# Side-chain replacements in a minibinder against ZipA

The target is cell division protein ZipA from Pseudomonadota.

Target sequence: MAQEFKAPDMIVTVRLTGRGSATFGGESLLLALQAEGLRHGQFGIFHRHDSADEAQVLFSVASLAEPGSFDLSSMSAMRFPGVSIFLTIPGPRDALTAFDAMLSTAHALATSLDGELLDEHGSRLSIQRERFLREEVIQLRHRRPAS

Starting binder: MTLVDLWVEVVELRREFRRAKAEGDEEAMEAVKEDLRELLRELKRRKKSASPESAEFLDYQIDIVEEVLN

Predicted complex (target, then binder):
Amino acid sequence: MAQEFKAPDMIVTVRLTGRGSATFGGESLLLALQAEGLRHGQFGIFHRHDSADEAQVLFSVASLAEPGSFDLSSMSAMRFPGVSIFLTIPGPRDALTAFDAMLSTAHALATSLDGELLDEHGSRLSIQRERFLREEVIQLRHRRPAS
Amino acid sequence: MTLVDLWVEVVELRREFRRAKAEGDEEAMEAVKEDLRELLRELKRRKKSASPESAEFLDYQIDIVEEVLN
């Protein structure tokens, strides 16, 4: 109880999928994730660590294929329908800074893998949708309840 | 459902519980607790056949759900 880490108040998720029914080659996905500074680690998924404190995670990337983890020993030989990219609030950085970093990485991955960004419901992640999500992150900071 | 899908549900139900508690809405609190109990059963079921890495993530989720219920 007192030793437990605080549970998050909010999770923000976006998805990256191939266009139409396309899948990502595992080698291409691995290289793209590594190029964006993500490393495979806890829970069998990829994490972007805080440059100021490498023990802290800014955001994470998991497979959309069940169960959602990646097996590095076989990943390069597999294909993937997409990934889920997510962060929790509170985190090691200001929530808005973490959100902007996550979205920047999501767009870079979409470009390098020629994919589509979707929200957690599977709808296209438009600029307007991104602004709406960003506003929700801002409002959480103002409405955070006292313990 | 993937492990992240389950994680999203854990976070959202906990948030709903905390909102109901802040509003003093005991009926909503009990409704959310019932949903959390159902989720807890699913998390434990998934853990039985999970890889070590997946089990670690499920344990993290289970701990959070149990904290709300207890």
């Amino acid at each position: 109880m007192a030793q437990e880490f605080k549970a998050p108040d909010m999770i923000v998720t976006v998805r990256l999928t191939g266009r139409g029914s396309a899948t990502f080659g595992g080698e291409s996905l691995l290289l793209a994730l590594q190029a964006e500074g993500l490393r495979h680690g806890q829970f069998g998924i990829f994490h972007r660590h805080d440059s100021a404190d490498e023990a802290q995670v800014l955001f994470s990337v998991a497979s959309l294929a069940e169960p959602g983890s990646f097996d590095l020993s076989s990943m390069s030989a597999m294909r993937f329908p997409g990934v889920s990219i997510f962060l929790t609030i509170p985190g090691p950085r200001d929530a808005l800074t973490a959100f902007d970093a996550m979205l920047s990485t999501a767009h870079a991955l979409a470009t390098s893998l020629d994919g589509e960004l979707l929200d957690e419901h599977g709808s296209r992640l438009s600029i307007q949708r991104e602004r709406f999500l960003r506003e929700e992150v801002i409002q959480l900071r103002h409405r955070r309840p006292a313990s | 459902m993937t492990l992240v899908d389950l994680w999203v549900e854990v976070v959202e139900l906990r948030r709903e519980f905390r909102r109901a508690k802040a509003e003093g809405d005991e009926e909503a609190m009990e409704a959310v607790k019932e949903d959390l109990r159902e989720l807890l059963r699913e998390l434990k079921r998934r853990k039985k056949s999970a890889s070590p890495e997946s089990a670690e993530f499920l344990d993290y989720q289970i701990d959070i759900v149990e904290e709300v219920l207890n």

Every structure and effect reported here is a computed prediction, not a measurement.

## The F43 patch and the strand surface

Round 1 makes the binder replacements E53->G and F57->M in helix 3. Both original residues rest against target F43, and E53 also meets target G44. Predicted binding shows a loss relative to the starting design, which remains the current lead. M57 still reaches F43, but G53 only grazes the patch. Thinner coverage of the target ring may be responsible, though neither replacement is isolated.

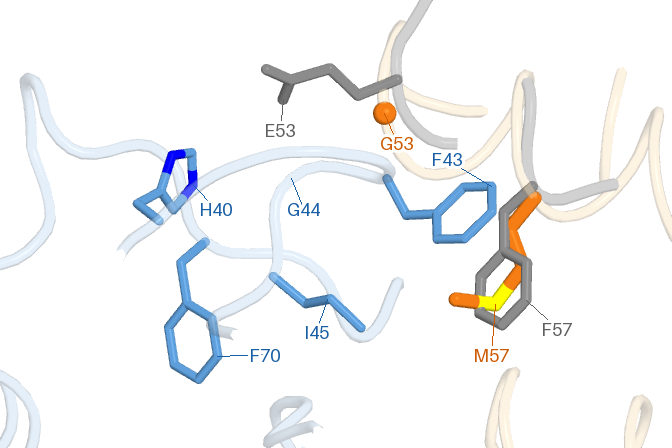
E53->G and F57->M, with old side chains gray, new ones orange, and target H40, F43, G44, I45 and F70 blue. Throughout, dashed lines are the polar contacts of just the one model drawn; the discussion ignores those that don't recur across predictions.

Round 2 pairs D5->A with E56->L. Binder D5, in helix 1, forms a salt bridge with target R15, while E56, in helix 3, hydrogen-bonds to target Q42 and touches F43. Modelled binding trails that of the current lead. L56 keeps the F43 contact, but both polar links disappear, and either replacement could carry the cost.

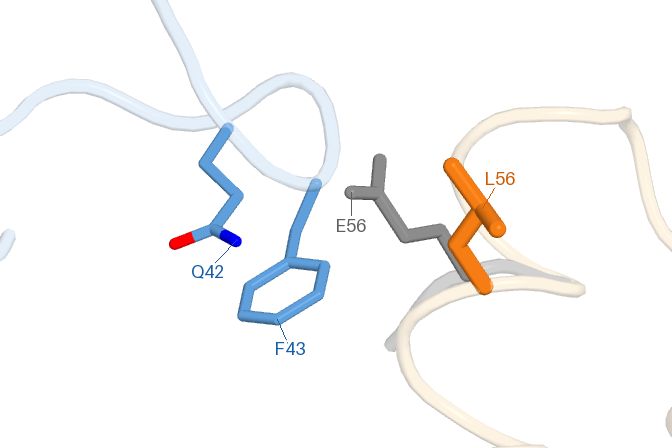
E56->L beside target Q42 and F43.

Round 3 tries W7->Y in helix 1, where the tryptophan sits among target P8, I11, F86 and T88. I'd call this a predicted winner for binding, and it becomes the current lead. Y7 has the same neighbors, and binder R15 now touches target D9. The smaller aromatic ring plausibly fits this largely nonpolar site more comfortably.

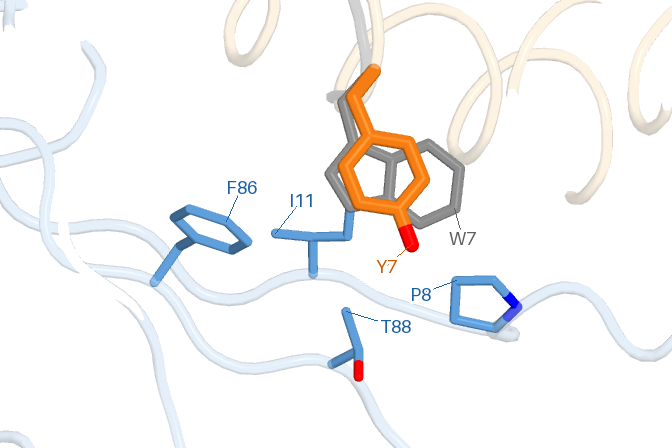
W7->Y among target P8, I11, F86 and T88.

Round 4 makes E56->D, shortening an acid that now contacts only target F43. The variant is expected to bind on par with the current lead and is not kept. D56 still meets F43, suggesting that the extra length matters little. Elsewhere, the binder's N-terminus loses backbone hydrogen bonds to target E66 and P67, while contacts form with target G68, S69 and S84.

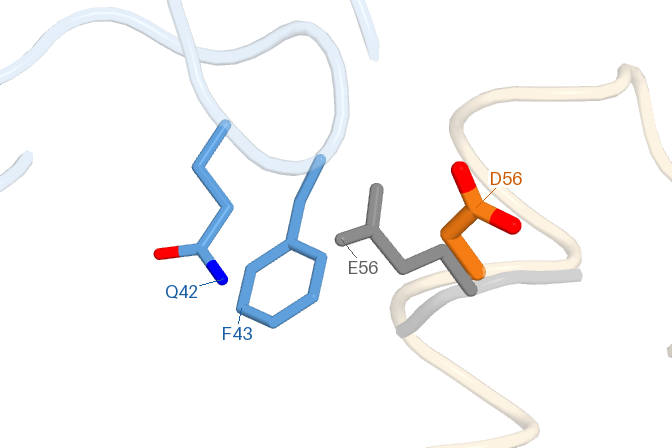
E56->D beside target Q42 and F43.

## The target loop from E66 to S69

Round 5 combines L3->I in helix 1 with S54->A in helix 3. Binder L3 lies against target P67 and shares a backbone hydrogen bond with it, while S54 only brushes target P67 and S69. The computed outcome is a gain in binding, and both replacements join Y7 in the current lead.

I3 trades P67 for target G68, A54 settles against P67, and binder R46 forms a salt bridge with target E66, although some hydrogen bonds are lost. Alanine favors helices and may suit the nonpolar proline ring better than serine does, but the credit belongs to the pair.

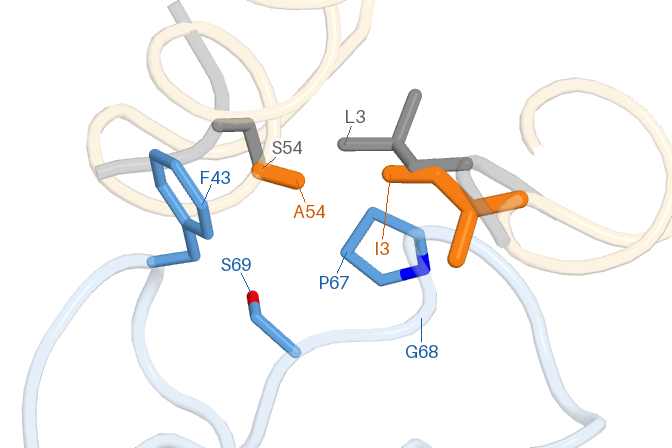
L3->I and S54->A near target F43, P67, G68 and S69.

Round 6 tests S51->G in a binder loop, where the serine hydrogen-bonds to target S69. The variant keeps its predicted affinity and is not adopted. G51 has no lasting target contact, while binder I64 picks up target F5. The hydrogen bond seems dispensable, perhaps because water can satisfy both partners.

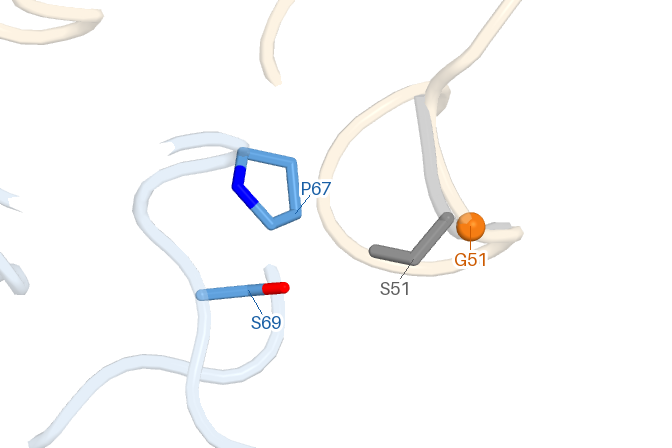
S51->G near target P67 and S69.

## Helices 1 and 3 against the target strands

Round 7 introduces V8->N and E56->V. Binder V8, in helix 1, leans on target I11, and E56 by now only skims target F43. The prediction is a large loss of binding relative to the current lead. N8 makes no stable contact, whereas V56 reaches target F43 and I45. Placing a polar amide beside hydrophobic I11 is a likely cost, but valine's modest helix propensity at position 56 could also contribute.

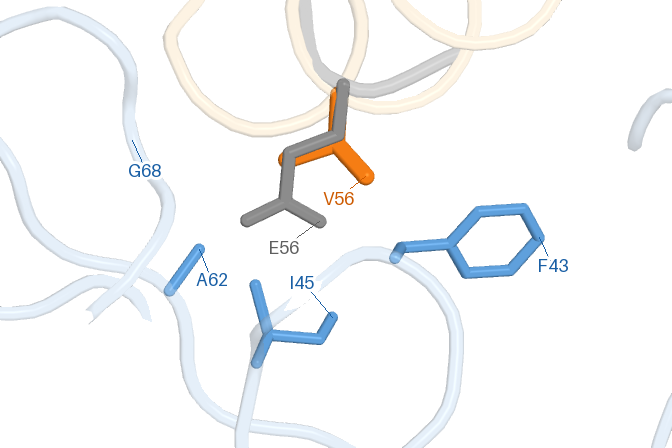
E56->V near target F43, I45, A62 and G68, with the old binder laid onto the new pose.

Round 8 applies D5->N and Y7->W. Binder D5 pairs with target R15, and Y7 occupies the site formed by target P8, I11, F86 and T88. Modelled binding falls far behind that of the current lead. N5 hardly reaches R15, W7 lacks the F86 contact, and binder S51 and A54 let go of the target loop. Round 3 makes the bulkier ring a reasonable suspect, though the charge is removed at the same time.

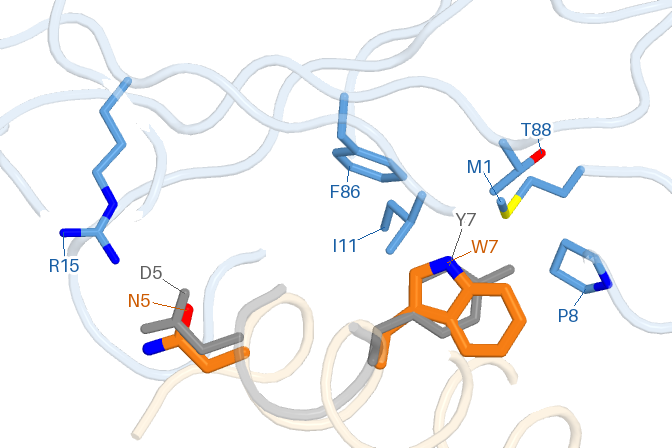
Y7->W and D5->N with target P8, I11, R15, F86 and T88.

Round 9 makes F57->W, enlarging the binder ring that rests on target F43. I'd call it neutral for predicted binding, and F57 stays. W57 extends to target I45, A62 and F86 as well, while binder Y7 loses target T88. The wider coverage may be offset by that disturbance.

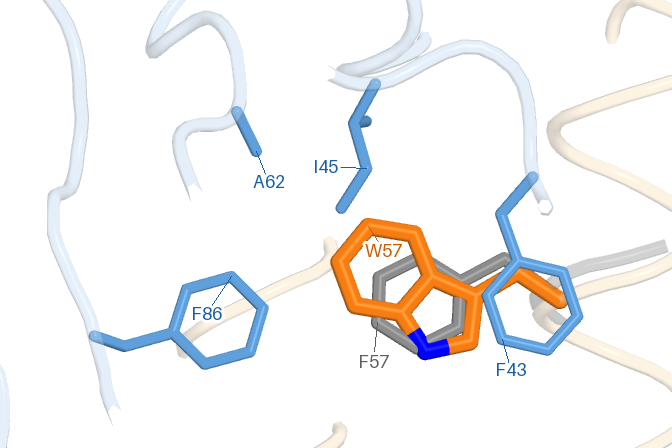
F57->W with target F43, I45, A62 and F86.

## The target's N-terminal segment

Round 10 brings R18->M and A22->W to helix 1. Binder R18 forms a salt bridge with target D9, and A22 has no regular target partner. The variant is expected to match the current lead in binding and is set aside. Neither new side chain engages the target steadily. The bridge may be redundant because binder R14 also pairs with D9.

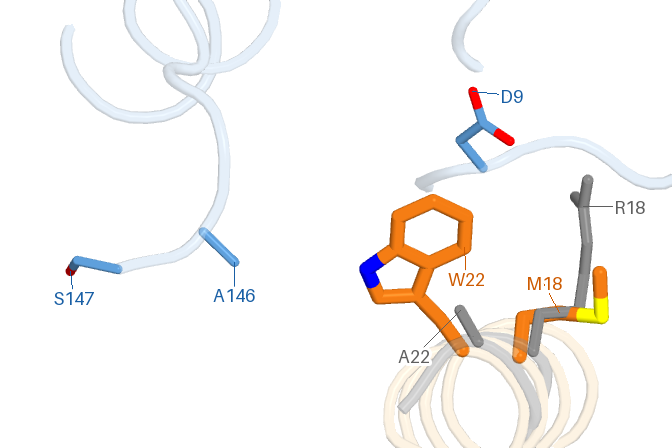
R18->M and A22->W with target D9, A146 and S147.

Round 11 joins V11->Y in helix 1 to R46->N in helix 2. Binder V11 nestles against target P8, D9, M10 and I11, and R46 bridges to target E66. The computed outcome is a large loss of binding. Y11 hydrogen-bonds to the D9 backbone but leaves P8, and N46 disengages. The pose shifts, separating binder V8 from target I11 and binder Y7 from target T88. The tyrosine may be too bulky here, although the missing salt bridge could matter too.

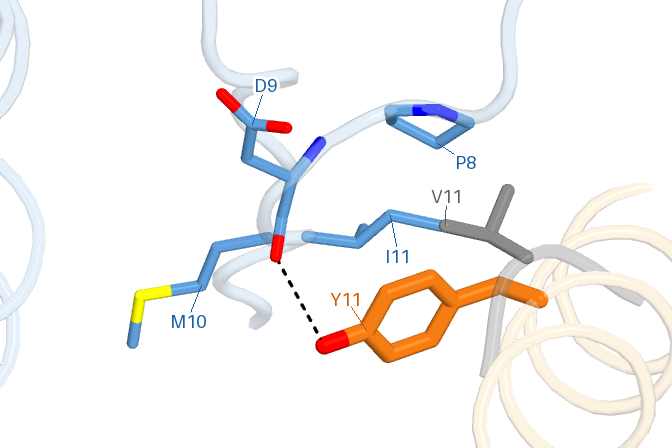
V11->Y against target P8, D9, M10 and I11.

Round 12 tests Y7->F with E53->G. Binder Y7 contacts target P8, I11, F86 and T88, while E53 covers target F43 and G44. Predicted affinity holds steady, and the current lead is unchanged. F7 retains the same partners, suggesting that the ring matters more than the hydroxyl. G53 makes only glancing contact, possibly offset by binder E56 hydrogen-bonding to the F43 backbone and binder F57 reaching target F86. Glycine's tolerance here hints that F57->M contributes to the loss in round 1.

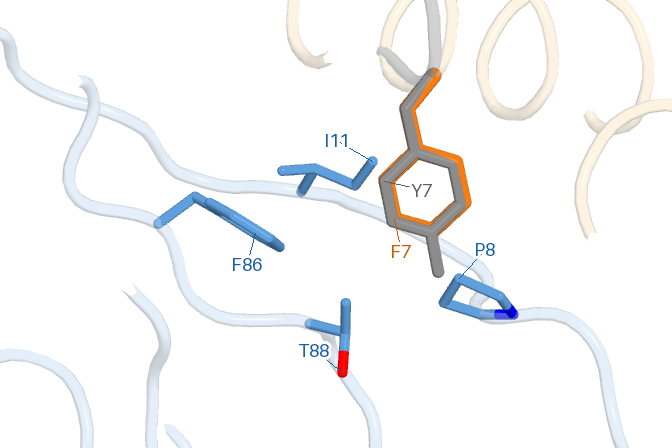
Y7->F among target P8, I11, F86 and T88.

Round 13 makes Y60->E in helix 3. The tyrosine lies against target F5 and F43 and hydrogen-bonds to the backbone of target K6. The predicted result is a large drop in binding from the current lead. E60 retains only the F43 contact. A carboxylate is presumably a poor partner for these aromatic rings, and it does not reproduce the backbone bond.

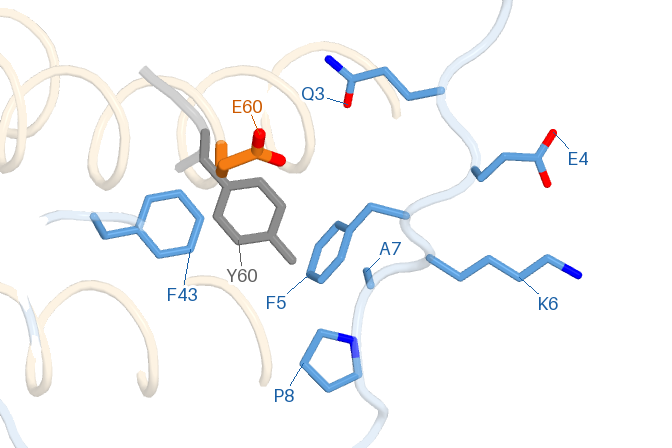
Y60->E near target F5, K6, A7, P8 and F43.

## The start of helix 1 and the far end of helix 3

Round 14 tries D5->G, replacing the binder acid that pairs with target R15. Modelled binding resembles that of the current lead, so D5 stays. G5 has no persistent contact, suggesting that the bridge contributes little. This shifts suspicion toward E56->L in round 2 and Y7->W in round 8, without proving either.

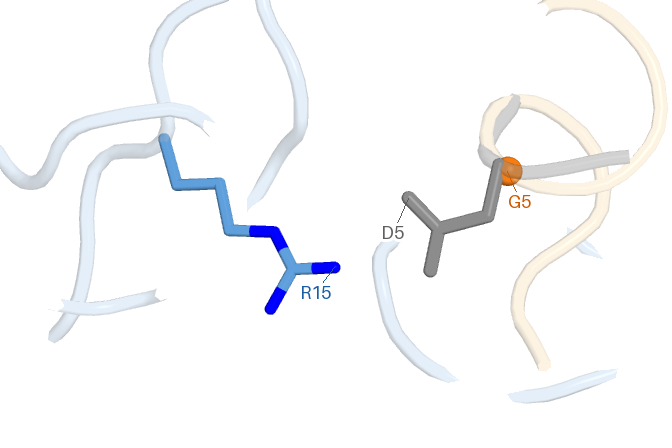
D5->G beside target R15.

Round 15 trims helix 3 with V65->A, at a residue with no steady target partner. I'd call this neutral in the prediction, and it is not carried forward. A65 also stays clear of the target, which probably explains the tolerance. Binder V11 loses target D9 at no apparent cost.

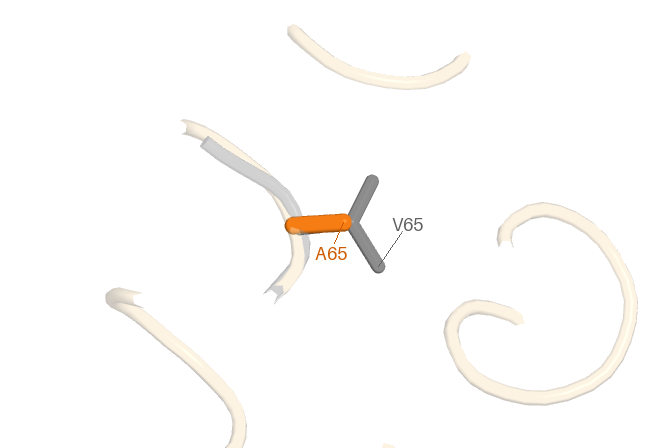
V65->A, with no target residue close enough to draw.

Round 16 combines V4->Y and Y60->V. Binder V4, in helix 1, touches target S84 and F86, while Y60 engages target F5, K6 and F43. The variant is expected to bind less well than the current lead. Y4 adds target A62 and a hydrogen bond to target T13, but binder Y7 loses target F86 and T88. V60 touches target M1, F5 and F43 without the K6 bond. Crowding of Y7 or removal of the tyrosine at 60 could each explain the loss.

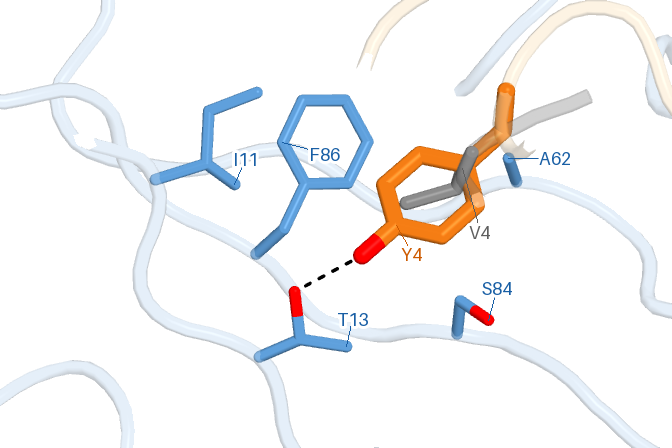
V4->Y with target I11, T13, A62, S84 and F86.

## The whole interface

The best design is the lead from round 5, carrying L3->I, W7->Y and S54->A. Its predicted binding is far better than that of the start, and its interface is modelled with confidence.

Final binder: MTIVDLYVEVVELRREFRRAKAEGDEEAMEAVKEDLRELLRELKRRKKSASPEAAEFLDYQIDIVEEVLN

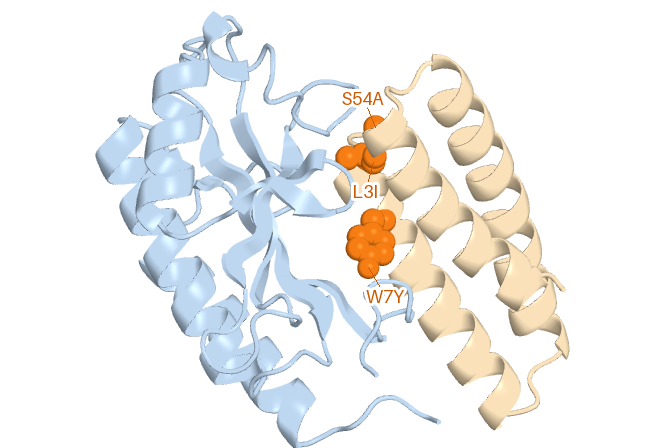
The final complex, with the target pale blue, the binder pale orange and side chains that differ from the start as orange spheres.

The predictions favor compact hydrophobic side chains on helix 1 against target P8, M10, I11 and F86. Binder position 7 prefers tyrosine to tryptophan and appears to accept phenylalanine. Valines at 4, 8 and 11 are favored too, though that evidence comes from paired replacements. On helix 3, the clearest case is for Y60, spanning target F5 and F43, alongside an aromatic residue at 57. Binder I3 and A54 together suit the target loop at P67 and G68.

The polar links from binder D5, R18 and S51 each look dispensable, while the value of the R46 bridge is unresolved. The predictions argue against glutamate at 60 and, less certainly, against bulky rings at 4 or 11, a polar residue at 8, methionine at 57 and branched hydrophobic residues at 56. Larger side chains that add contacts bring no predicted gain here when Y7 loses part of its site.